Substitutions in a minibinder against the Bola-like protein of Vanilla planifolia

The most distinctive residue of this site is a tyrosine. It stands on a helix of the Bola-like protein from Vanilla planifolia, beside an exposed strand of mostly apolar residues, and offers a binder both an aromatic face and a hydroxyl group. The binder is a minibinder of 93 residues, altered by one or two substitutions at a time. Each variant is built on the template, the best design so far, and compared with it. Every structure here, and every judgement of binding, is computed rather than measured.

Target sequence: MASRSTNLLSRANRIRQVLQSNLEAIALRLKICHISMLGMLLKGDHEETHFNVKIVSAKFDGQGLVRRHRMVYDLLADELKNGLHAISIVAKTPQESGLA

Starting design, the first template: MNVRALLERLIVRVRGRPVVGVALTLQDRDTGAAAFDVRPLDDVPRRDRRRVRRAMRRQARSPAMRRLRRSMRRPRPGSALAAELRAMVRALQ

Predicted complex (target, then binder):
């Protein structure tokens, strides 16, 4: 994919890509969290601003709670500056998730 | 370890300038224990660091932000939305 076209990706796809590639996730599930169903439906236009993510990565092995979540939000700093309002995270090692 | 984290964008104004930061809330799902911290995402001049951190902690504890945290953690029981969110969580497991 050409670098110029990555600016056209949705926020969800940008988040998925940056987390997948930098954390080498063996499992990654990302969902948009709709805060107001009525407001979204009536407007017909919204930004992807609130997300839920579950990520399993061996890079979390040996990392304390604050450190593993800091690893995630450092990767999302640009999104947080440009419209990401909130994201709920479950970050597990392969052993914690049962995938190892 | 059954920990859920919520990252929330903060924007505070110091000396007329906006400063972007993040609030991190960690909750242990098994015990209900929680921890909370704030961090600026922008460089902050040394003279303003304490003021910025204080303003961010105030915003993170505001009623509006508490309502946001509640909406991200526990949808209303019995609603169709709550059922959909539970299904999304199951699909991640």

The tyrosine is Tyr73 of the target. In the starting model, strand 1 of the binder lies along the target strand that holds Ile87 and Ile89, and binder residues Ala5, Leu7 and Arg9 form backbone hydrogen bonds with target residues Ile89, Ile87 and His85. Binder residues Leu7, Val22 and Arg39 gather around Tyr73.

The first variant carries M1G, at the binder's N-terminus. With it, the binder is predicted to grip the target about as well as before, and the template stays unchanged. Met1 packs against target Leu65, whereas Gly1 has only a marginal approach to Lys92. The lost contact probably contributes little, since binder Val3 also covers Leu65.

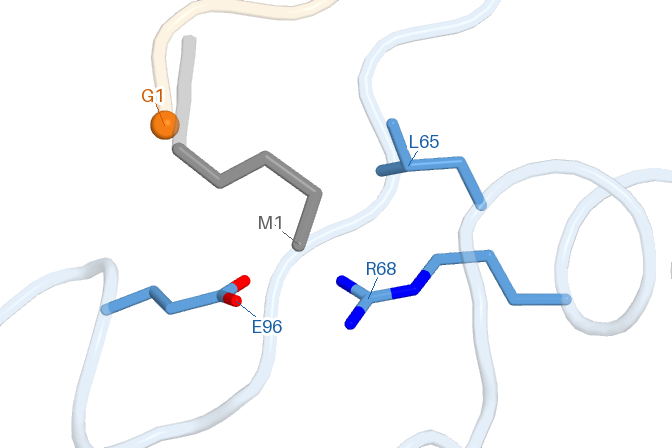
M1G, with the old side chain in gray, the new one in orange and target residues Leu65, Arg68 and Glu96 in blue. Only one of the repeated predictions is pictured each time, with dashes for its possible hydrogen bonds; a bond that most other predictions lack is treated as absent in the text.

The second variant carries A5R, in the middle of strand 1. Its predicted interaction is far weaker than the template's, and the substitution is dropped. Ala5 packs on target His69 and pairs through its backbone with Ile89; with Arg5, the model no longer places the binder reliably. A long, charged side chain probably suits this partly apolar spot poorly.

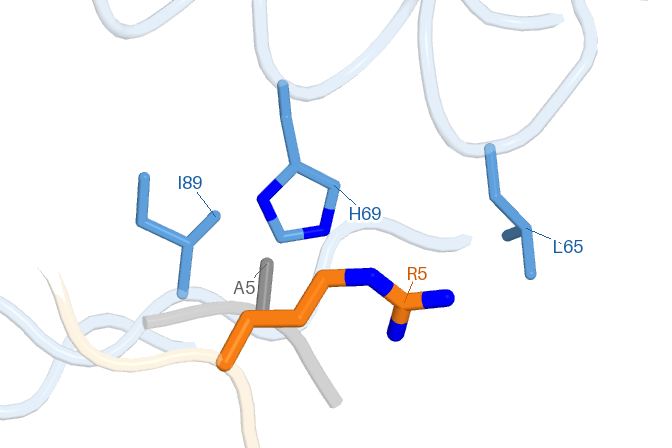
A5R, drawn with target residues Leu65, His69 and Ile89.

The third variant combines R9S+V22I. The change seems to hurt badly in the prediction, and the template stands. Arg9, on strand 1, packs on target Leu80 and His85 and hydrogen-bonds to His85 through both backbone and side chain, while Val22, on strand 2, packs on Tyr73. The variant has no dependable placement, so its contacts cannot be read. Serine is too short to replace arginine's reach, but the share of each substitution remains unknown.

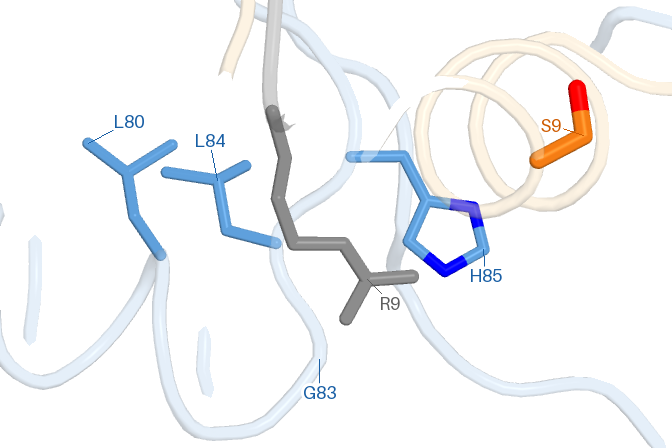
R9S, laid onto the earlier design's pose, with target residues Leu80, Gly83, Leu84 and His85.

The fourth variant combines R9N+L92I. Its predicted affinity is diminished, and the template is kept. Asn9 retains the backbone pairing with His85 and the packing on Leu80 and His85, and its side chain hydrogen-bonds to the backbone of Leu80 and Leu84. What it loses is the side-chain hydrogen bond to His85, a possible reason for the decline. Residue 92, on helix 3, has no steady target contact in either form.

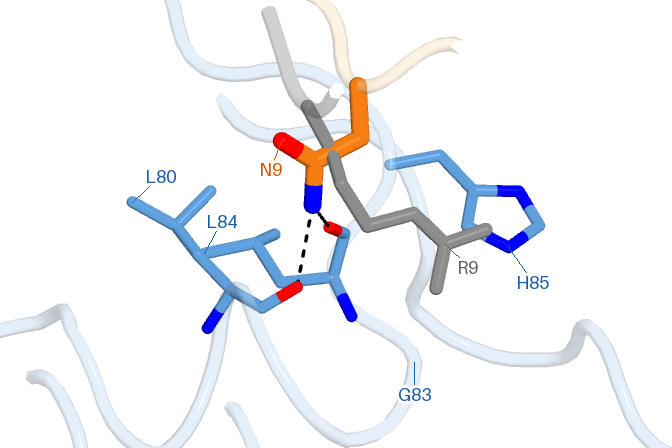
R9N, drawn with target residues Leu80, Gly83, Leu84 and His85.

The fifth variant combines L6Y+E8I, both on strand 1. With them, the binder is predicted to grip the target better, and the pair enters the template. Tyr6 packs on target Ser88 as Leu6 does, and Ile8 stays at the edge of His85 and Ala86, where Glu8 was. Nearby, binder Arg4 now packs on Ser88, though it also approaches the like-charged Lys54. Exchanging an acid for an apolar side chain beside Ala86 may help, but the two substitutions are not separated.

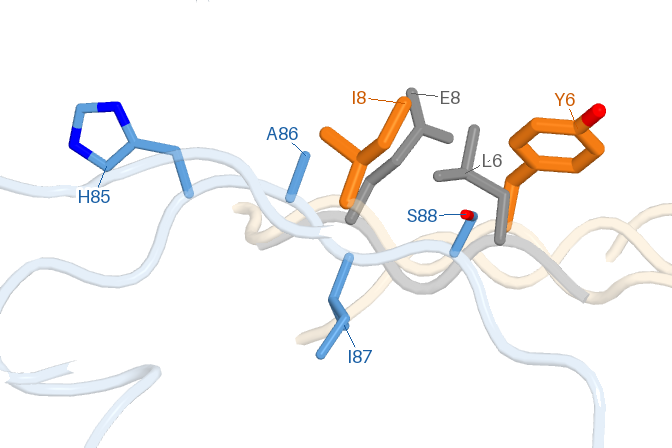
L6Y and E8I, drawn with target residues His85, Ala86, Ile87 and Ser88.

The sixth variant returns to position 5 with A5L alone. Its predicted interaction is stronger than the template's, and leucine is carried forward. Leu5 keeps the packing on His69 and the backbone pairing with Ile89, and adds packing on the Ile89 side chain. Binder Leu7 also reaches Leu80, while Arg9 gives up its own packing there. The larger apolar surface beside Ile89 is the likely benefit.

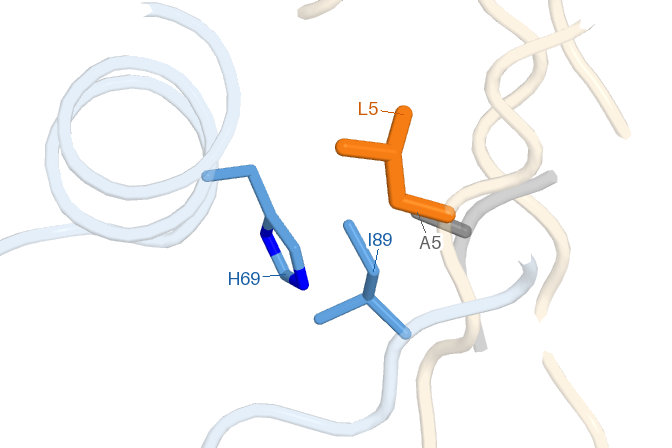
A5L, drawn with target residues His69 and Ile89.

The seventh variant carries L5P. The change seems to hurt severely in the prediction, and Leu5 stays. The contacts of Leu5 with His69 and Ile89 cannot be traced in the variant, because the binder has no trustworthy placement. Proline lacks a backbone N–H and fits poorly into a paired strand, which probably accounts for the loss.

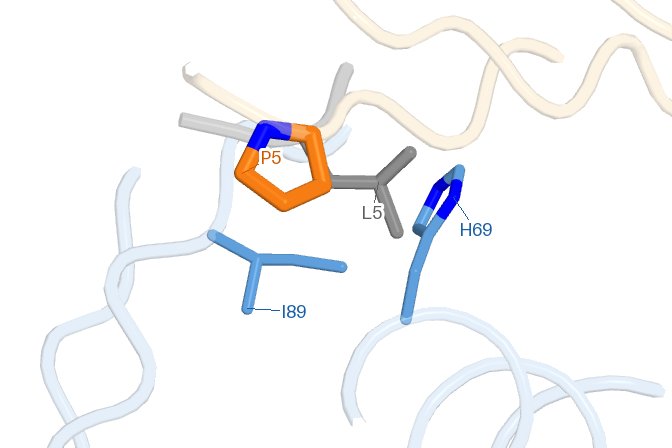
L5P, drawn with target residues His69 and Ile89.

The eighth variant carries L5F. Predicted affinity is retained from the template, which is left as it is. Phe5 reproduces the packing on His69 and Ile89 and the backbone pairing, and binder Arg39 gains a hydrogen bond to Tyr73. An aromatic side chain is apparently as acceptable here as leucine, both being large and apolar.

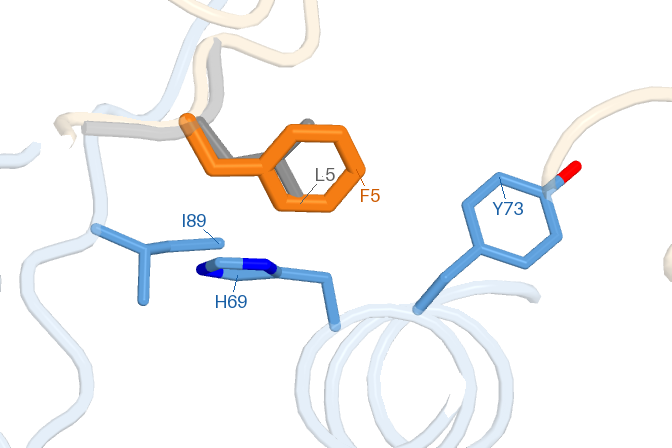
L5F, drawn with target residues His69, Tyr73 and Ile89.

The ninth variant combines L5V+I8F. With them, the binder is predicted to grip the target worse, and neither is kept. Val5 still packs on His69 and pairs with Ile89, but no longer packs on the Ile89 side chain; Phe8 packs on Ala86, as Ile8 does. The whole pose shifts, and Leu7 loses its packing on Tyr73, Leu80 and Ile89. That loss is the likeliest reason, whichever substitution provokes it.

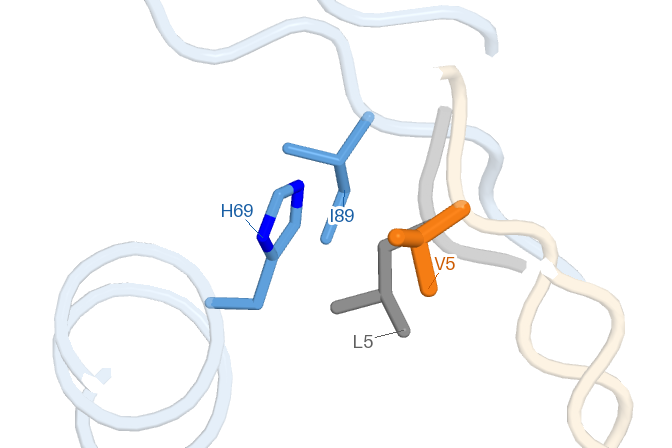
L5V, drawn with target residues His69 and Ile89.

The tenth variant combines M1Y+L41Q, both in loops. Its predicted interaction is weaker than the template's, which remains in place. Tyr1 packs on Leu65, as Met1 does, and also on Arg68 and Glu96. Leu41 packs on Tyr73, Leu80 and Lys81, whereas Gln41 keeps only a hydrogen bond to Tyr73. Leu5 and Leu7 also lose packing on Ile89. A polar side chain in place of Leu41 may cost apolar contact, though the pair is tested only together.

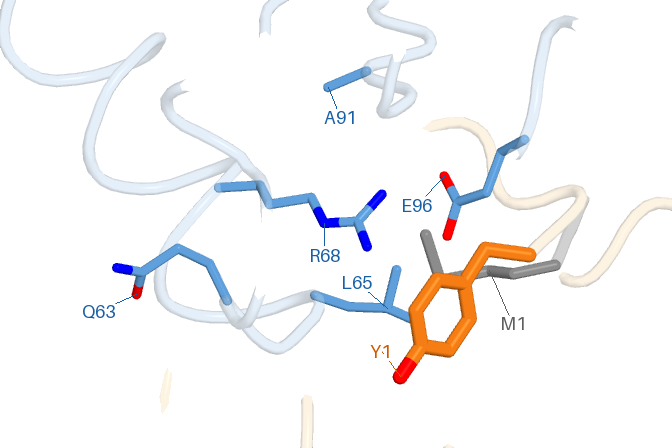
M1Y, drawn with target residues Gln63, Leu65, Arg68, Ala91 and Glu96.

The eleventh variant carries L7F, at the center of strand 1. The change seems to hurt in the prediction, and Leu7 is retained. Phe7 has the same contacts as leucine: packing on Tyr73, Leu80, Ile87 and Ile89, and backbone pairing with Ile87. The contacts therefore do not explain the result; the bulkier ring may simply fit less well among so many neighbors.

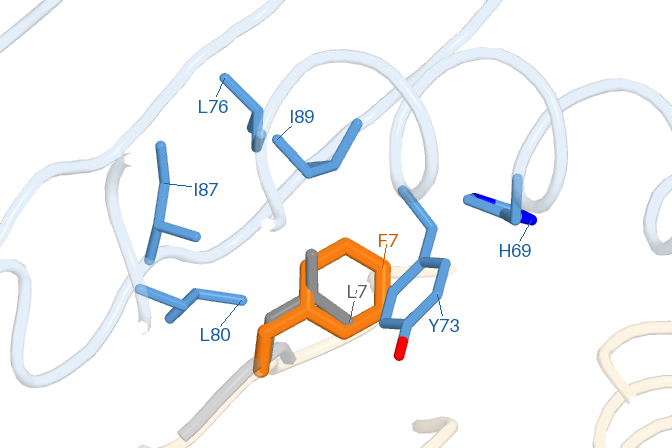
L7F, drawn with target residues His69, Tyr73, Leu76, Leu80, Ile87 and Ile89.

The twelfth variant combines R9L+L26I. Predicted affinity is much diminished, and the template stands. Leu9 keeps both the backbone pairing with His85 and the packing on it. On strand 2, Leu26 packs on His69, while Ile26 hardly reaches it. The loss of arginine's charge and polarity may matter, but the surviving contacts do not show how, and the weakened contact at position 26 may contribute.

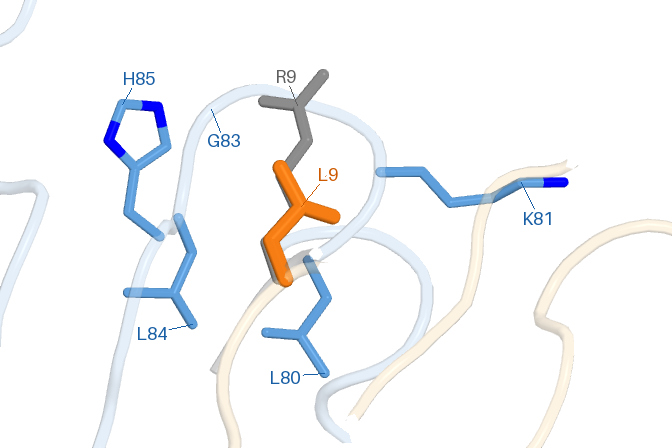
R9L, drawn with target residues Leu80, Lys81, Gly83, Leu84 and His85.

The thirteenth variant combines L5T+A82P. With them, the binder is predicted to grip the target far worse, and both are dropped. Thr5 gains a hydrogen bond to His69 and keeps the backbone pairing with Ile89, but loses the packing on its side chain. Residue 82, on helix 3, has no steady target contact before or after. The pose shifts, and Leu7 leaves Leu80. Proline often disrupts helices, so the damage may come from either position.

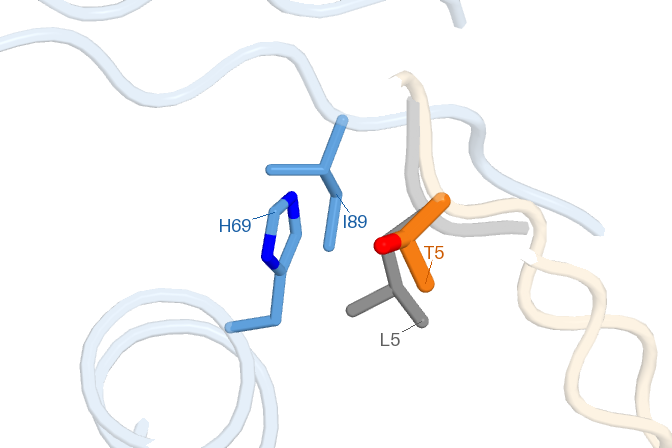
L5T, drawn with target residues His69 and Ile89.

The fourteenth variant combines L26D+S71D. Its predicted interaction is weaker than the template's, and the template is unchanged. Leu26 packs on His69; Asp26 has no steady target contact. Asp71, in a loop, packs on target Ile35, which Ser71 only approaches. In the shifted pose, binder Asp37 gains a salt bridge with Arg70, but Met1, Leu5 and Leu7 lose packing on Leu65, Ile89 and Leu80. This lost apolar contact probably outweighs the new charge pair.

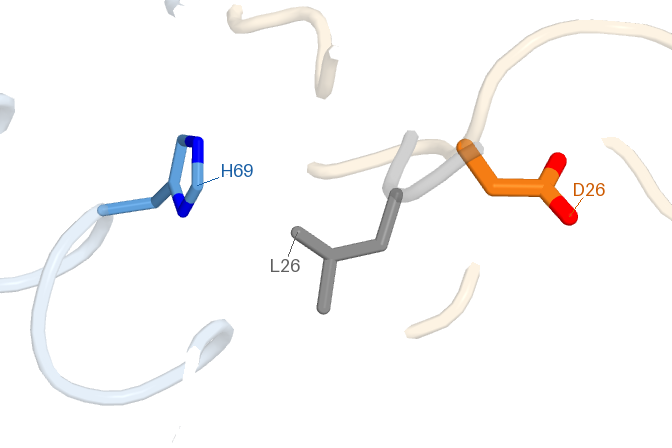
L26D, drawn with target residue His69.

The fifteenth variant combines R9F+R29Q. The change seems to hurt greatly in the prediction, and both arginines stay. Phe9 packs on Leu80 and His85 and keeps the backbone pairing. Gln29, in a loop, has no steady target contact, whereas Arg29 sits near the like-charged Lys92. The pose shifts, Leu7 loses Ile89, and Leu41 loses Leu80 and Lys81, which may explain the decline without showing which substitution causes it.

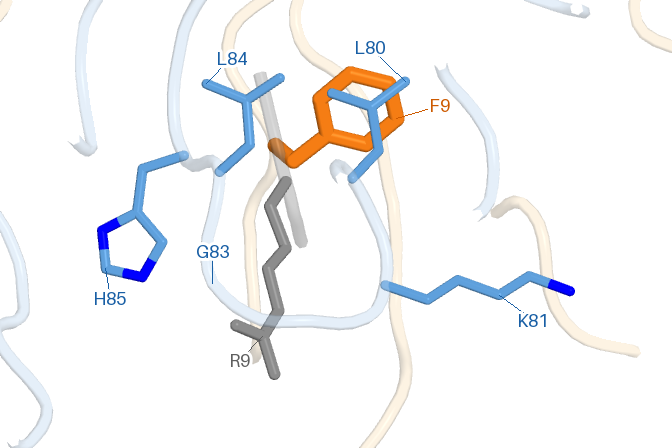
R9F, drawn with target residues Leu80, Lys81, Gly83, Leu84 and His85.

The sixteenth variant combines A23L+Q59A, on strand 2 and helix 1. Predicted affinity improves over the template, and both substitutions are adopted. Neither position has a steady target contact before or after. Elsewhere, binder Asn2 gains a hydrogen bond to Lys92 and Leu68 packs on Met37, while Arg4 loses a hydrogen bond to Ser88. Any benefit is presumably indirect, and the contacts do not settle its origin.

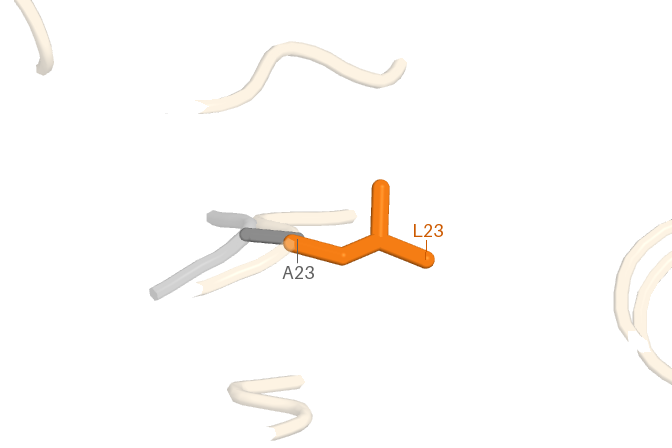
A23L, at a position with no target residue close enough to be drawn.

This last variant is the best design overall, with a predicted interaction far stronger than that of the starting design. It carries A5L, L6Y, E8I, A23L and Q59A.

Final design: MNVRLYLIRLIVRVRGRPVVGVLLTLQDRDTGAAAFDVRPLDDVPRRDRRRVRRAMRRAARSPAMRRLRRSMRRPRPGSALAAELRAMVRALQ

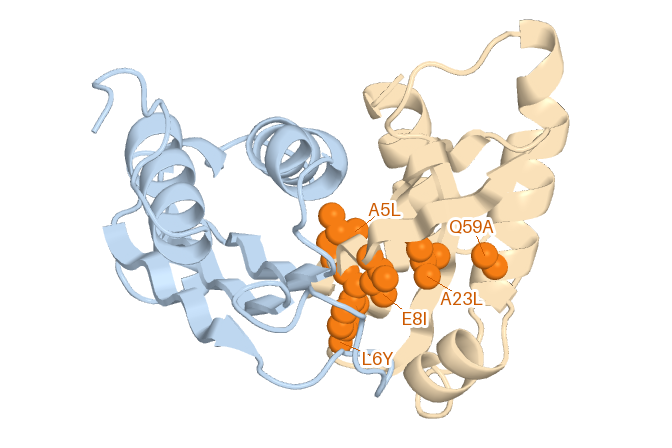
The whole final complex, with the target in pale blue, the binder in pale orange and the side chains that differ from the start as orange spheres.

Taken together, the predictions favor a binder whose first strand pairs with the target strand from His85 to Ile89 and covers its apolar side chains. Position 5 wants a large, uncharged, apolar side chain against His69 and Ile89: leucine improves on alanine, phenylalanine equals leucine, and arginine and proline are to be avoided. Valine and threonine also accompany losses there, but only alongside other substitutions. Position 7 favors leucine over phenylalanine among Tyr73, Leu80, Ile87 and Ile89. At position 9, beside His85, arginine is the safest choice, since serine, asparagine, leucine and phenylalanine all appear in weaker variants, though never alone. Tyrosine at 6 and isoleucine at 8 are favored as a pair. Leucine at 26, facing His69, and at 41, near Leu80 and Lys81, also seems worth keeping, with the same reservation about paired changes. Position 1 tolerates glycine and appears less demanding. Arg39, which hydrogen-bonds to Tyr73 in the final model, is never varied, so its importance remains open.